# Minibinder variants against an NAD(FAD)-dependent dehydrogenase

The starting design is a 92-residue minibinder that finds no well-defined predicted position on its target, an NAD(FAD)-dependent dehydrogenase (possibly a single domain of it).

Target sequence: MKRKMTCISCPLGCQLEVEVGDNIKVSGNKCKRGEEYAKNEITNPKRIITSTVKVLGGDRPLVSVKTDKEVPKGLIFEIMKEINKAEAVAPIEIGDVIIENVLETGANVVATSKVLKAGTL

Starting binder: GSGHYRNTSFYDKNGNLLKMVGKDIGAYYYYDYEPSEKEIDEEVKDFAKEVAKMAKKLNLVESIKEIVVDEFKANGEDDLADRFVSYYKKYL

This is the structural model for those sequences.
């Protein structure tokens, strides 16, 4: 399997080709940092997480949330544990930080929808 | 490039977690191919099926649908929201 990617380890922006078989072969890099970058991208996939958080006192029981940057795929379930423990108190605005720096990843968990306070009929 | 890990969590009346329904949908950007329309459709279908089962069991069909659609739309994924709704209704 061959893959193409652009190295971001230096200003050169080398166009890399990565062959994945019994081992990982990298070409197109001009330095060892390009090879290391390619291997890391193949072996350390990342994801944006979108999910829901419990809402207290809201017109809805849940608020939609997402991580504001990519997190390592291997941490998804640990991050989900933190999300599932969290509670948000209405009212909630889009962009409100529900969890800051979740599991020291540098990513925040932020609201992606608005939830009004219940009982303001 | 990245993929989205999309989850819906369901809770009991005391706030305890009952179930997570989570799925990678729509991206393997680290690979030199993009997911086919067929792959994306199957991912949305599988996600919608499992979300529908839990939402029906908990009698939260409309509220869960709205929350998931809002989440798709918040990420600019209106087409996937439409596909989700189509499958969600099918598996209720």

All structures here are predictions, and effects on binding are computed from them rather than measured. Each mutant is built on and compared with the reference, the best design so far. Edits always refer to the binder.

## Y29D

Y29D sends computed binding sharply up, and this mutant becomes the reference. The binder now takes a defined pose, with loop residue D29 resting against target P45 and K73 and forming salt bridges to target R47 and K73. A carboxylate plausibly anchors the loop between these two positive charges, as neutral tyrosine cannot.

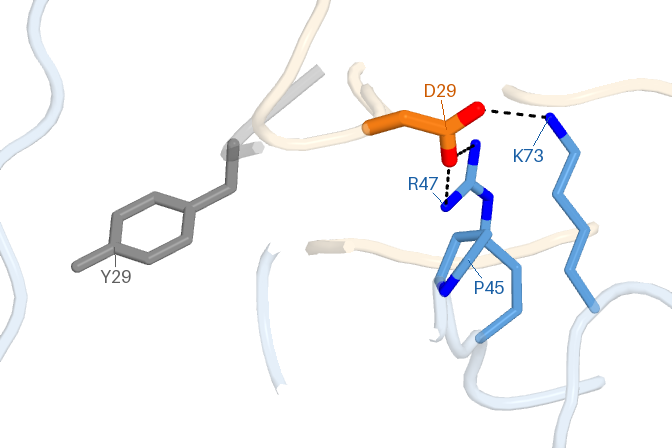
Y29D beside target P45, R47 and K73, with the old binder laid onto the new pose (old side chain gray, new one orange, target residues blue). Dashes in these pictures mark polar contacts in a single prediction; only those that persist from model to model count as bonds in the text.

## Y30M+D32E

Computed binding goes down with Y30M+D32E. Both loop positions keep their backbone hydrogen bonds to target R3. However, Y30 lies against target R3, M5, E41 and I42, while methionine reaches only M5 and I42. Binder Y28 also loses its backbone hydrogen bond to target R47, and binder E34 its salt bridge to target R3. The loop seems to loosen, though either edit could be responsible.

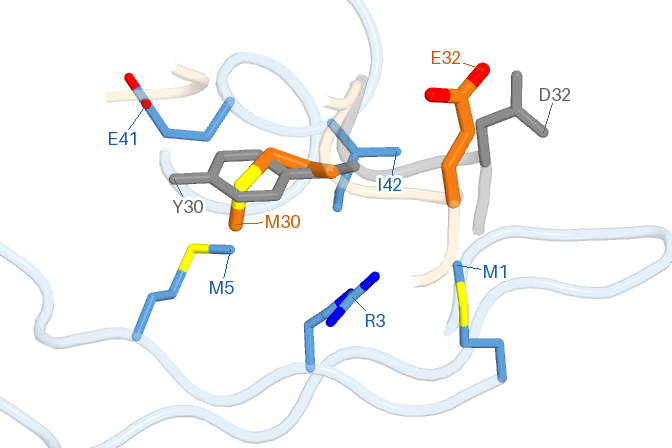
Y30M+D32E with target M1, R3, M5, E41 and I42.

## Y28F

Y28F leaves computed binding about level and is not kept. Like tyrosine, phenylalanine at this loop position leans on target R3 and makes a backbone hydrogen bond to target R47. Neither contact needs the hydroxyl.

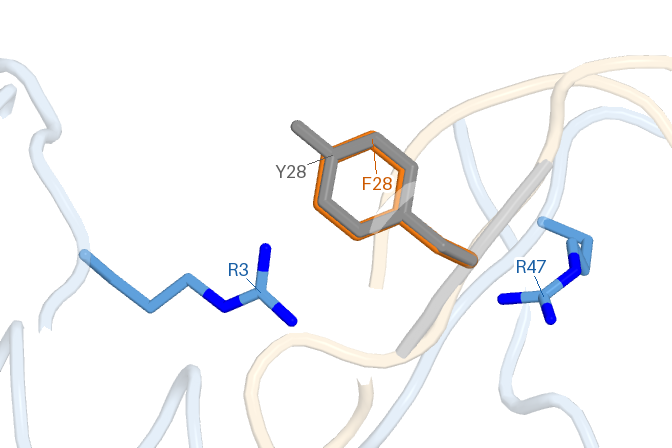
Y28F next to target R3 and R47.

## G3D+N7P

With G3D+N7P, computed binding goes far down, and the pose becomes uncertain. In the reference, loop residue G3 and first-strand residue N7 pair backbone to backbone with target I48 and T50, respectively. Proline has no amide hydrogen and fits poorly in a strand, so it may break this pairing, but its effect cannot be separated from that of G3D.

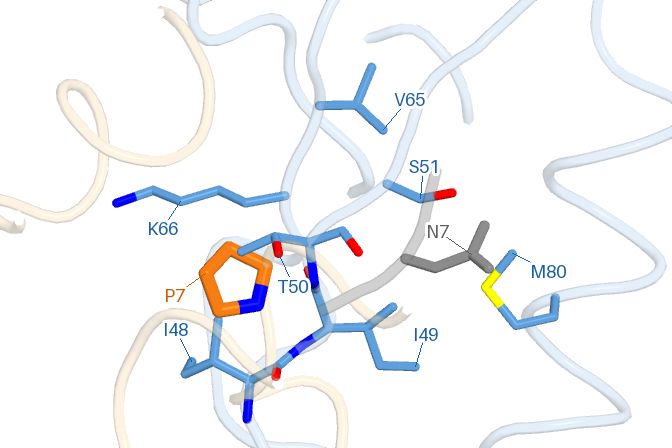
N7P laid onto the reference pose, near target I48, T50, S51 and M80.

## Y11S+D32L

Y11S+D32L takes computed binding steeply down and leaves no reliable pose. Y11, on the binder's first strand, lies against target K54, L62 and N84 and hydrogen-bonds to N84. Serine is probably too short to cover that patch. Leucine meanwhile removes a charge from a loop residue whose backbone bonds to target R3, so either edit may contribute.

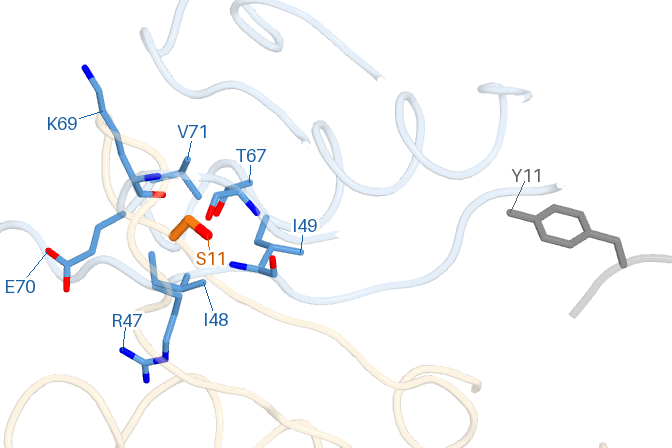
Y11S laid onto the reference pose, with target residues including R47, I48, I49 and E70.

## L17E

Computed binding falls with L17E. The loop leucine's packing against target N84 gives way to a hydrogen bond. Elsewhere, binder Y5 gains contact with target M80, while binder G15 loses its backbone hydrogen bond to target K54. The new contacts apparently do not repay those losses.

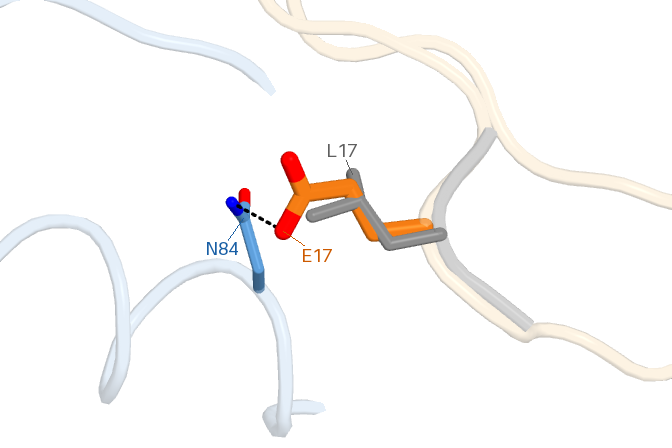
L17E beside target N84.

## N7L

N7L lowers computed binding. Leucine preserves the strand pairing with target T50 and the contact with target M80, but it bonds to target S51 only through the backbone and no longer packs there. The salt bridge from binder E34 to target R3 also goes. Asparagine's polar amide seems a better partner for the serine.

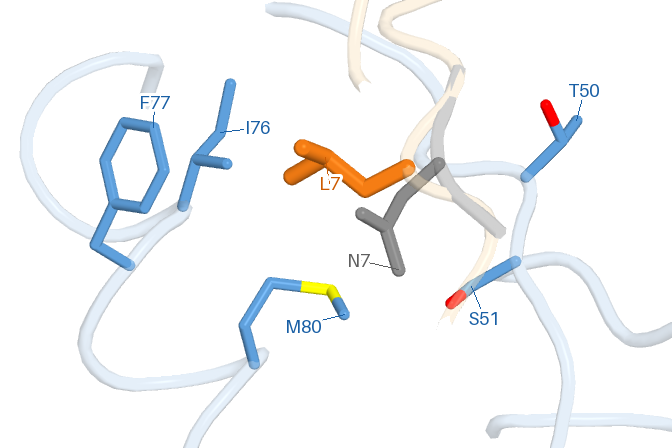
N7L among target T50, S51, I76, F77 and M80.

## Y30A

For Y30A, computed binding goes down. Alanine retains the backbone hydrogen bond to target R3 but gives up all the ring's packing on target R3, M5, E41 and I42. As in Y30M+D32E, binder Y28 and E34 lose their polar links to the target, suggesting that the ring helps organize the loop.

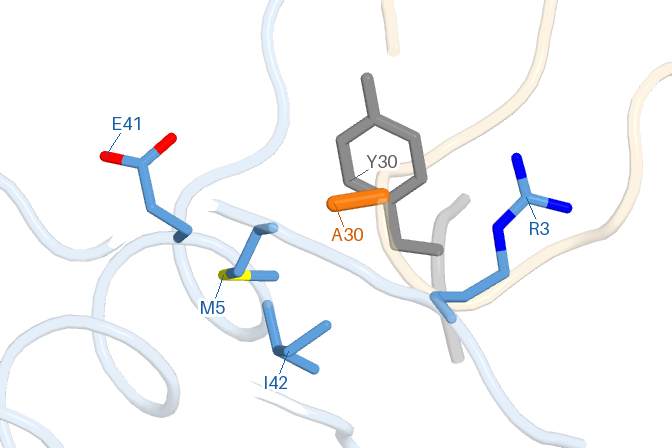
Y30A with target R3, M5, E41 and I42.

## I67T+E71M

Computed binding goes up with I67T+E71M, and both edits join Y29D in the reference. They sit on the binder's second helix. T67 keeps isoleucine's contacts with target L62 and S64 and exchanges R60 for V63. M71 gives up glutamate's hydrogen bond to target T50 but packs against S51 as well as T50 and S64.

The first strand adjusts too: binder Y5 shifts from target F77 to M80, binder T8 meets target T52, and binder Y11 adds a hydrogen bond to the backbone of target N84. Methionine may be easier to bury than a charged glutamate, but neither edit is tested alone.

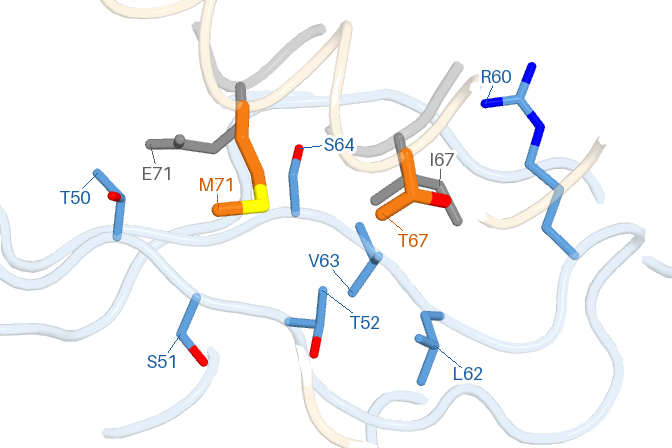
I67T+E71M facing target T50, S51, T52, R60, L62, V63 and S64.

## Y11F+M20F

Y11F+M20F brings computed binding down. F11 still covers target K54, L62 and N84, but without the hydroxyl it loses both hydrogen bonds to N84. On the second strand, flexible M20 fits against target M80 and N84, whereas the rigid F20 ring only grazes N84. Binder T8 also leaves target T52. Both edits cost contacts, and their shares are unresolved.

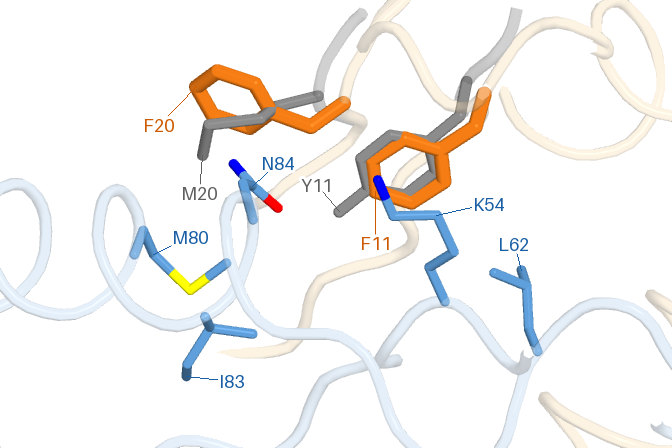
Y11F+M20F with target K54, L62, M80, I83 and N84.

## Y5A+A74L

Computed binding drops with Y5A+A74L. A5 maintains the strand pairing with target I48 and T50 and still touches target R47, but cannot reach the hydrophobic I76 and M80. On the helix, L74 contacts target T112 just as alanine does. Binder T8 gains a hydrogen bond to the target, while binder N7 and Y11 each lose one. The missing ring is a plausible cause, though it is not isolated.

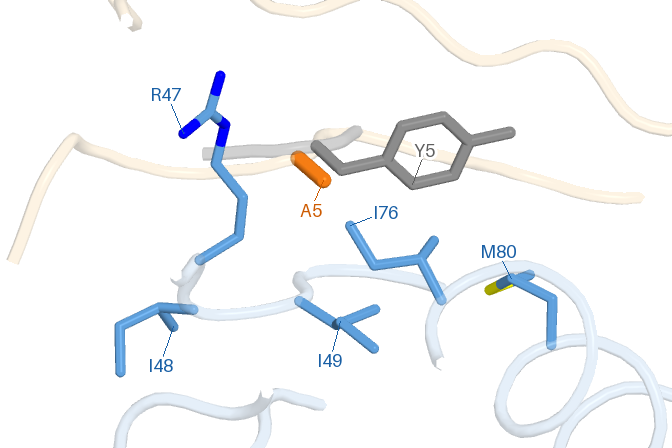
Y5A near target R47, I48, I49, I76 and M80.

## M20T

With M20T, computed binding goes down. Threonine hydrogen-bonds to target N84 but loses methionine's packing on target M80 and N84. Binder T8 gains a hydrogen bond to target T52, and binder Y33 parts from target M1. As with L17E, a polar bond to N84 appears a poor substitute for nonpolar contact.

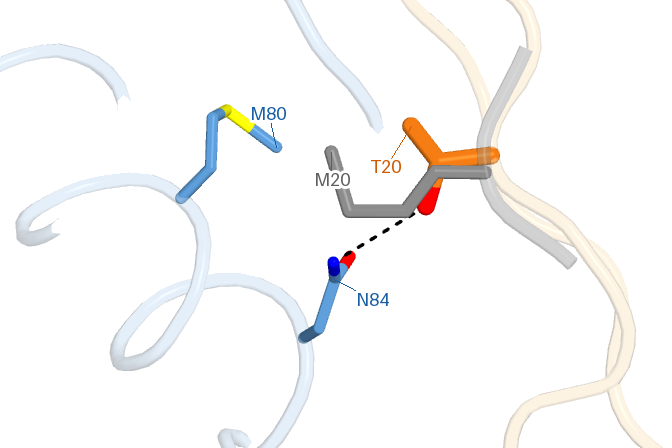
M20T beside target M80 and N84.

## D29F

D29F moves computed binding down. The ring rests on target R3 and P45, but the salt bridges to target R47 and K73 vanish, and binder H4, T8 and Y11 each lose a contact. Both aromatic residues tried here trail aspartate, supporting the idea that this site rewards negative charge over bulk.

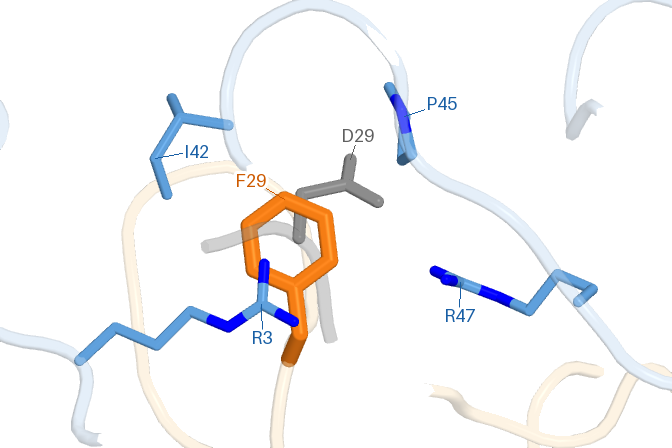
D29F with target R3, I42, P45 and R47, the old binder laid onto the new pose.

## Y30H

Computed binding holds roughly steady with Y30H, so the reference keeps tyrosine. Histidine makes no persistent contact, whereas Y30 touches target R3, E41 and I42, and binder D32 and Y33 lose contacts too. In exchange, binder G1 and S2 hydrogen-bond to target K46 and E70, respectively, and binder D29 settles against target K73. These gains may compensate, but the contacts do not explain why histidine allows them.

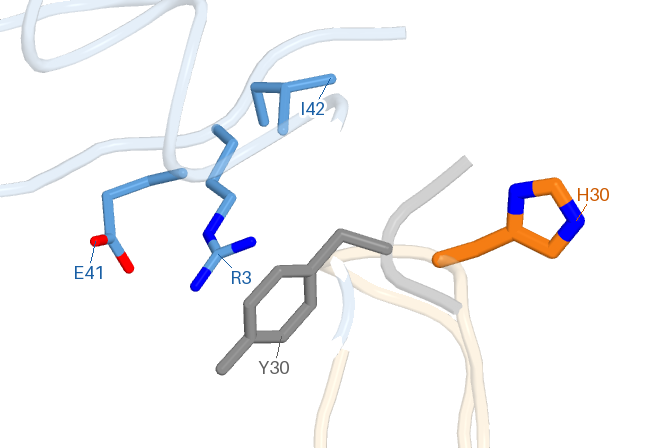
Y30H with target R3, E41 and I42.

## H4V

H4V sends computed binding down. Both side chains lie against target I48 and T50 from the first strand, and the only lost contact is between binder T8 and target T52. That small change does not clearly account for the result.

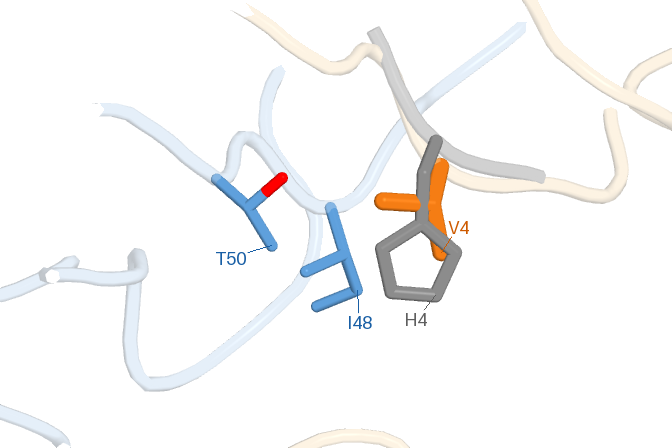
H4V against target I48 and T50.

## G3S

G3S makes little difference to computed binding and is not carried forward. Serine keeps the backbone pairing with target I48 and adds contact with target R47, while binder S2 touches and hydrogen-bonds to target E70. There seems to be room for a small side chain, but no clear benefit.

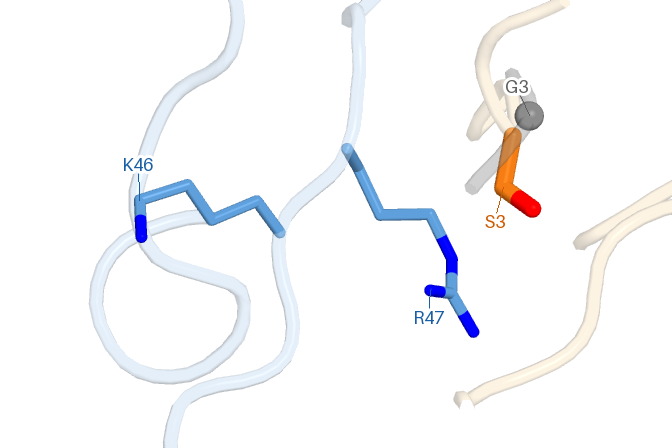
G3S near target K46 and R47.

## S9D+I64F

Computed binding goes a long way down with S9D+I64F. On the first strand, D9 keeps the backbone hydrogen bond to target T52 but loses serine's bond to target N84. On the helix, F64 contacts target L62 as isoleucine does. Binder H4, Y5 and T8 all lose packing, although binder Y31 reaches target I42. A partly buried charge or the bulkier ring could be unsettling the strand.

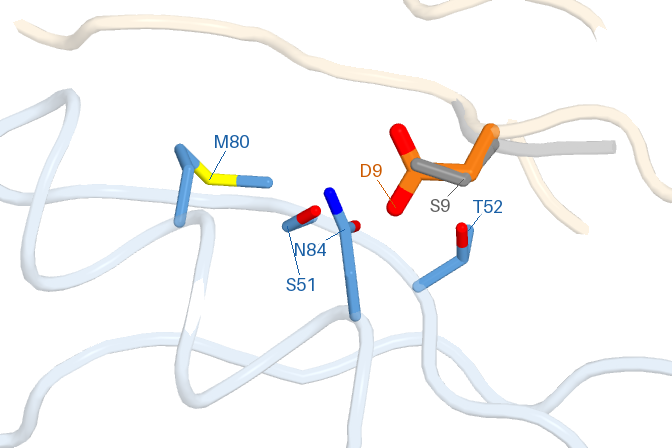
S9D with target S51, T52, M80 and N84.

## Y29D+I67T+E71M

The best design overall carries Y29D+I67T+E71M. Its computed binding is far above that of the start, and its interface is confidently predicted.

Final binder: GSGHYRNTSFYDKNGNLLKMVGKDIGAYDYYDYEPSEKEIDEEVKDFAKEVAKMAKKLNLVESIKETVVDMFKANGEDDLADRFVSYYKKYL

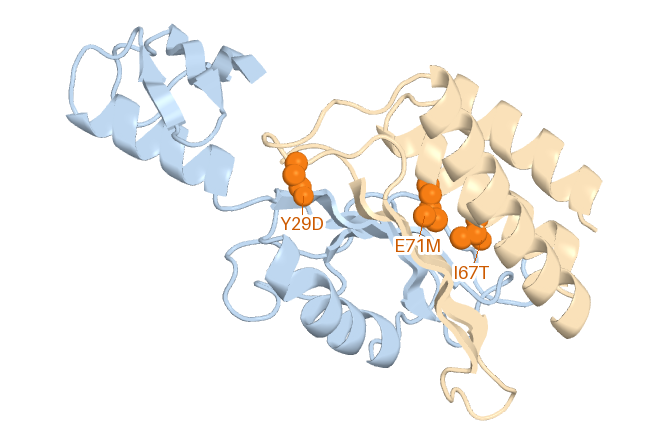
The final complex, with the target pale blue, the binder pale orange and the Y29D+I67T+E71M side chains as orange spheres.

## What this target wants from a binder

The predictions favor a binder strand whose backbone bonds along target I48, T50 and T52. On it, they prefer H4, an aromatic Y5 reaching target I76 and M80, a polar N7 beside target S51, and hydroxyls at S9 and Y11 for target N84. The evidence for positions 5, 9 and 11 comes only from paired edits.

Around that strand, they favor aspartate at binder position 29 between target R47 and K73, nonpolar L17 and M20 against the target helix bearing N84, and the T67 and M71 pair over the target strands around S64. Binder position 28 tolerates phenylalanine, position 30 histidine and position 3 serine.

The predictions argue against aromatics at binder position 29, alanine at 30, and trading packing at 17 or 20 for a hydrogen bond. Proline or added negative charge within the first strand also warrants caution, since each appears in a double mutant with far lower computed binding.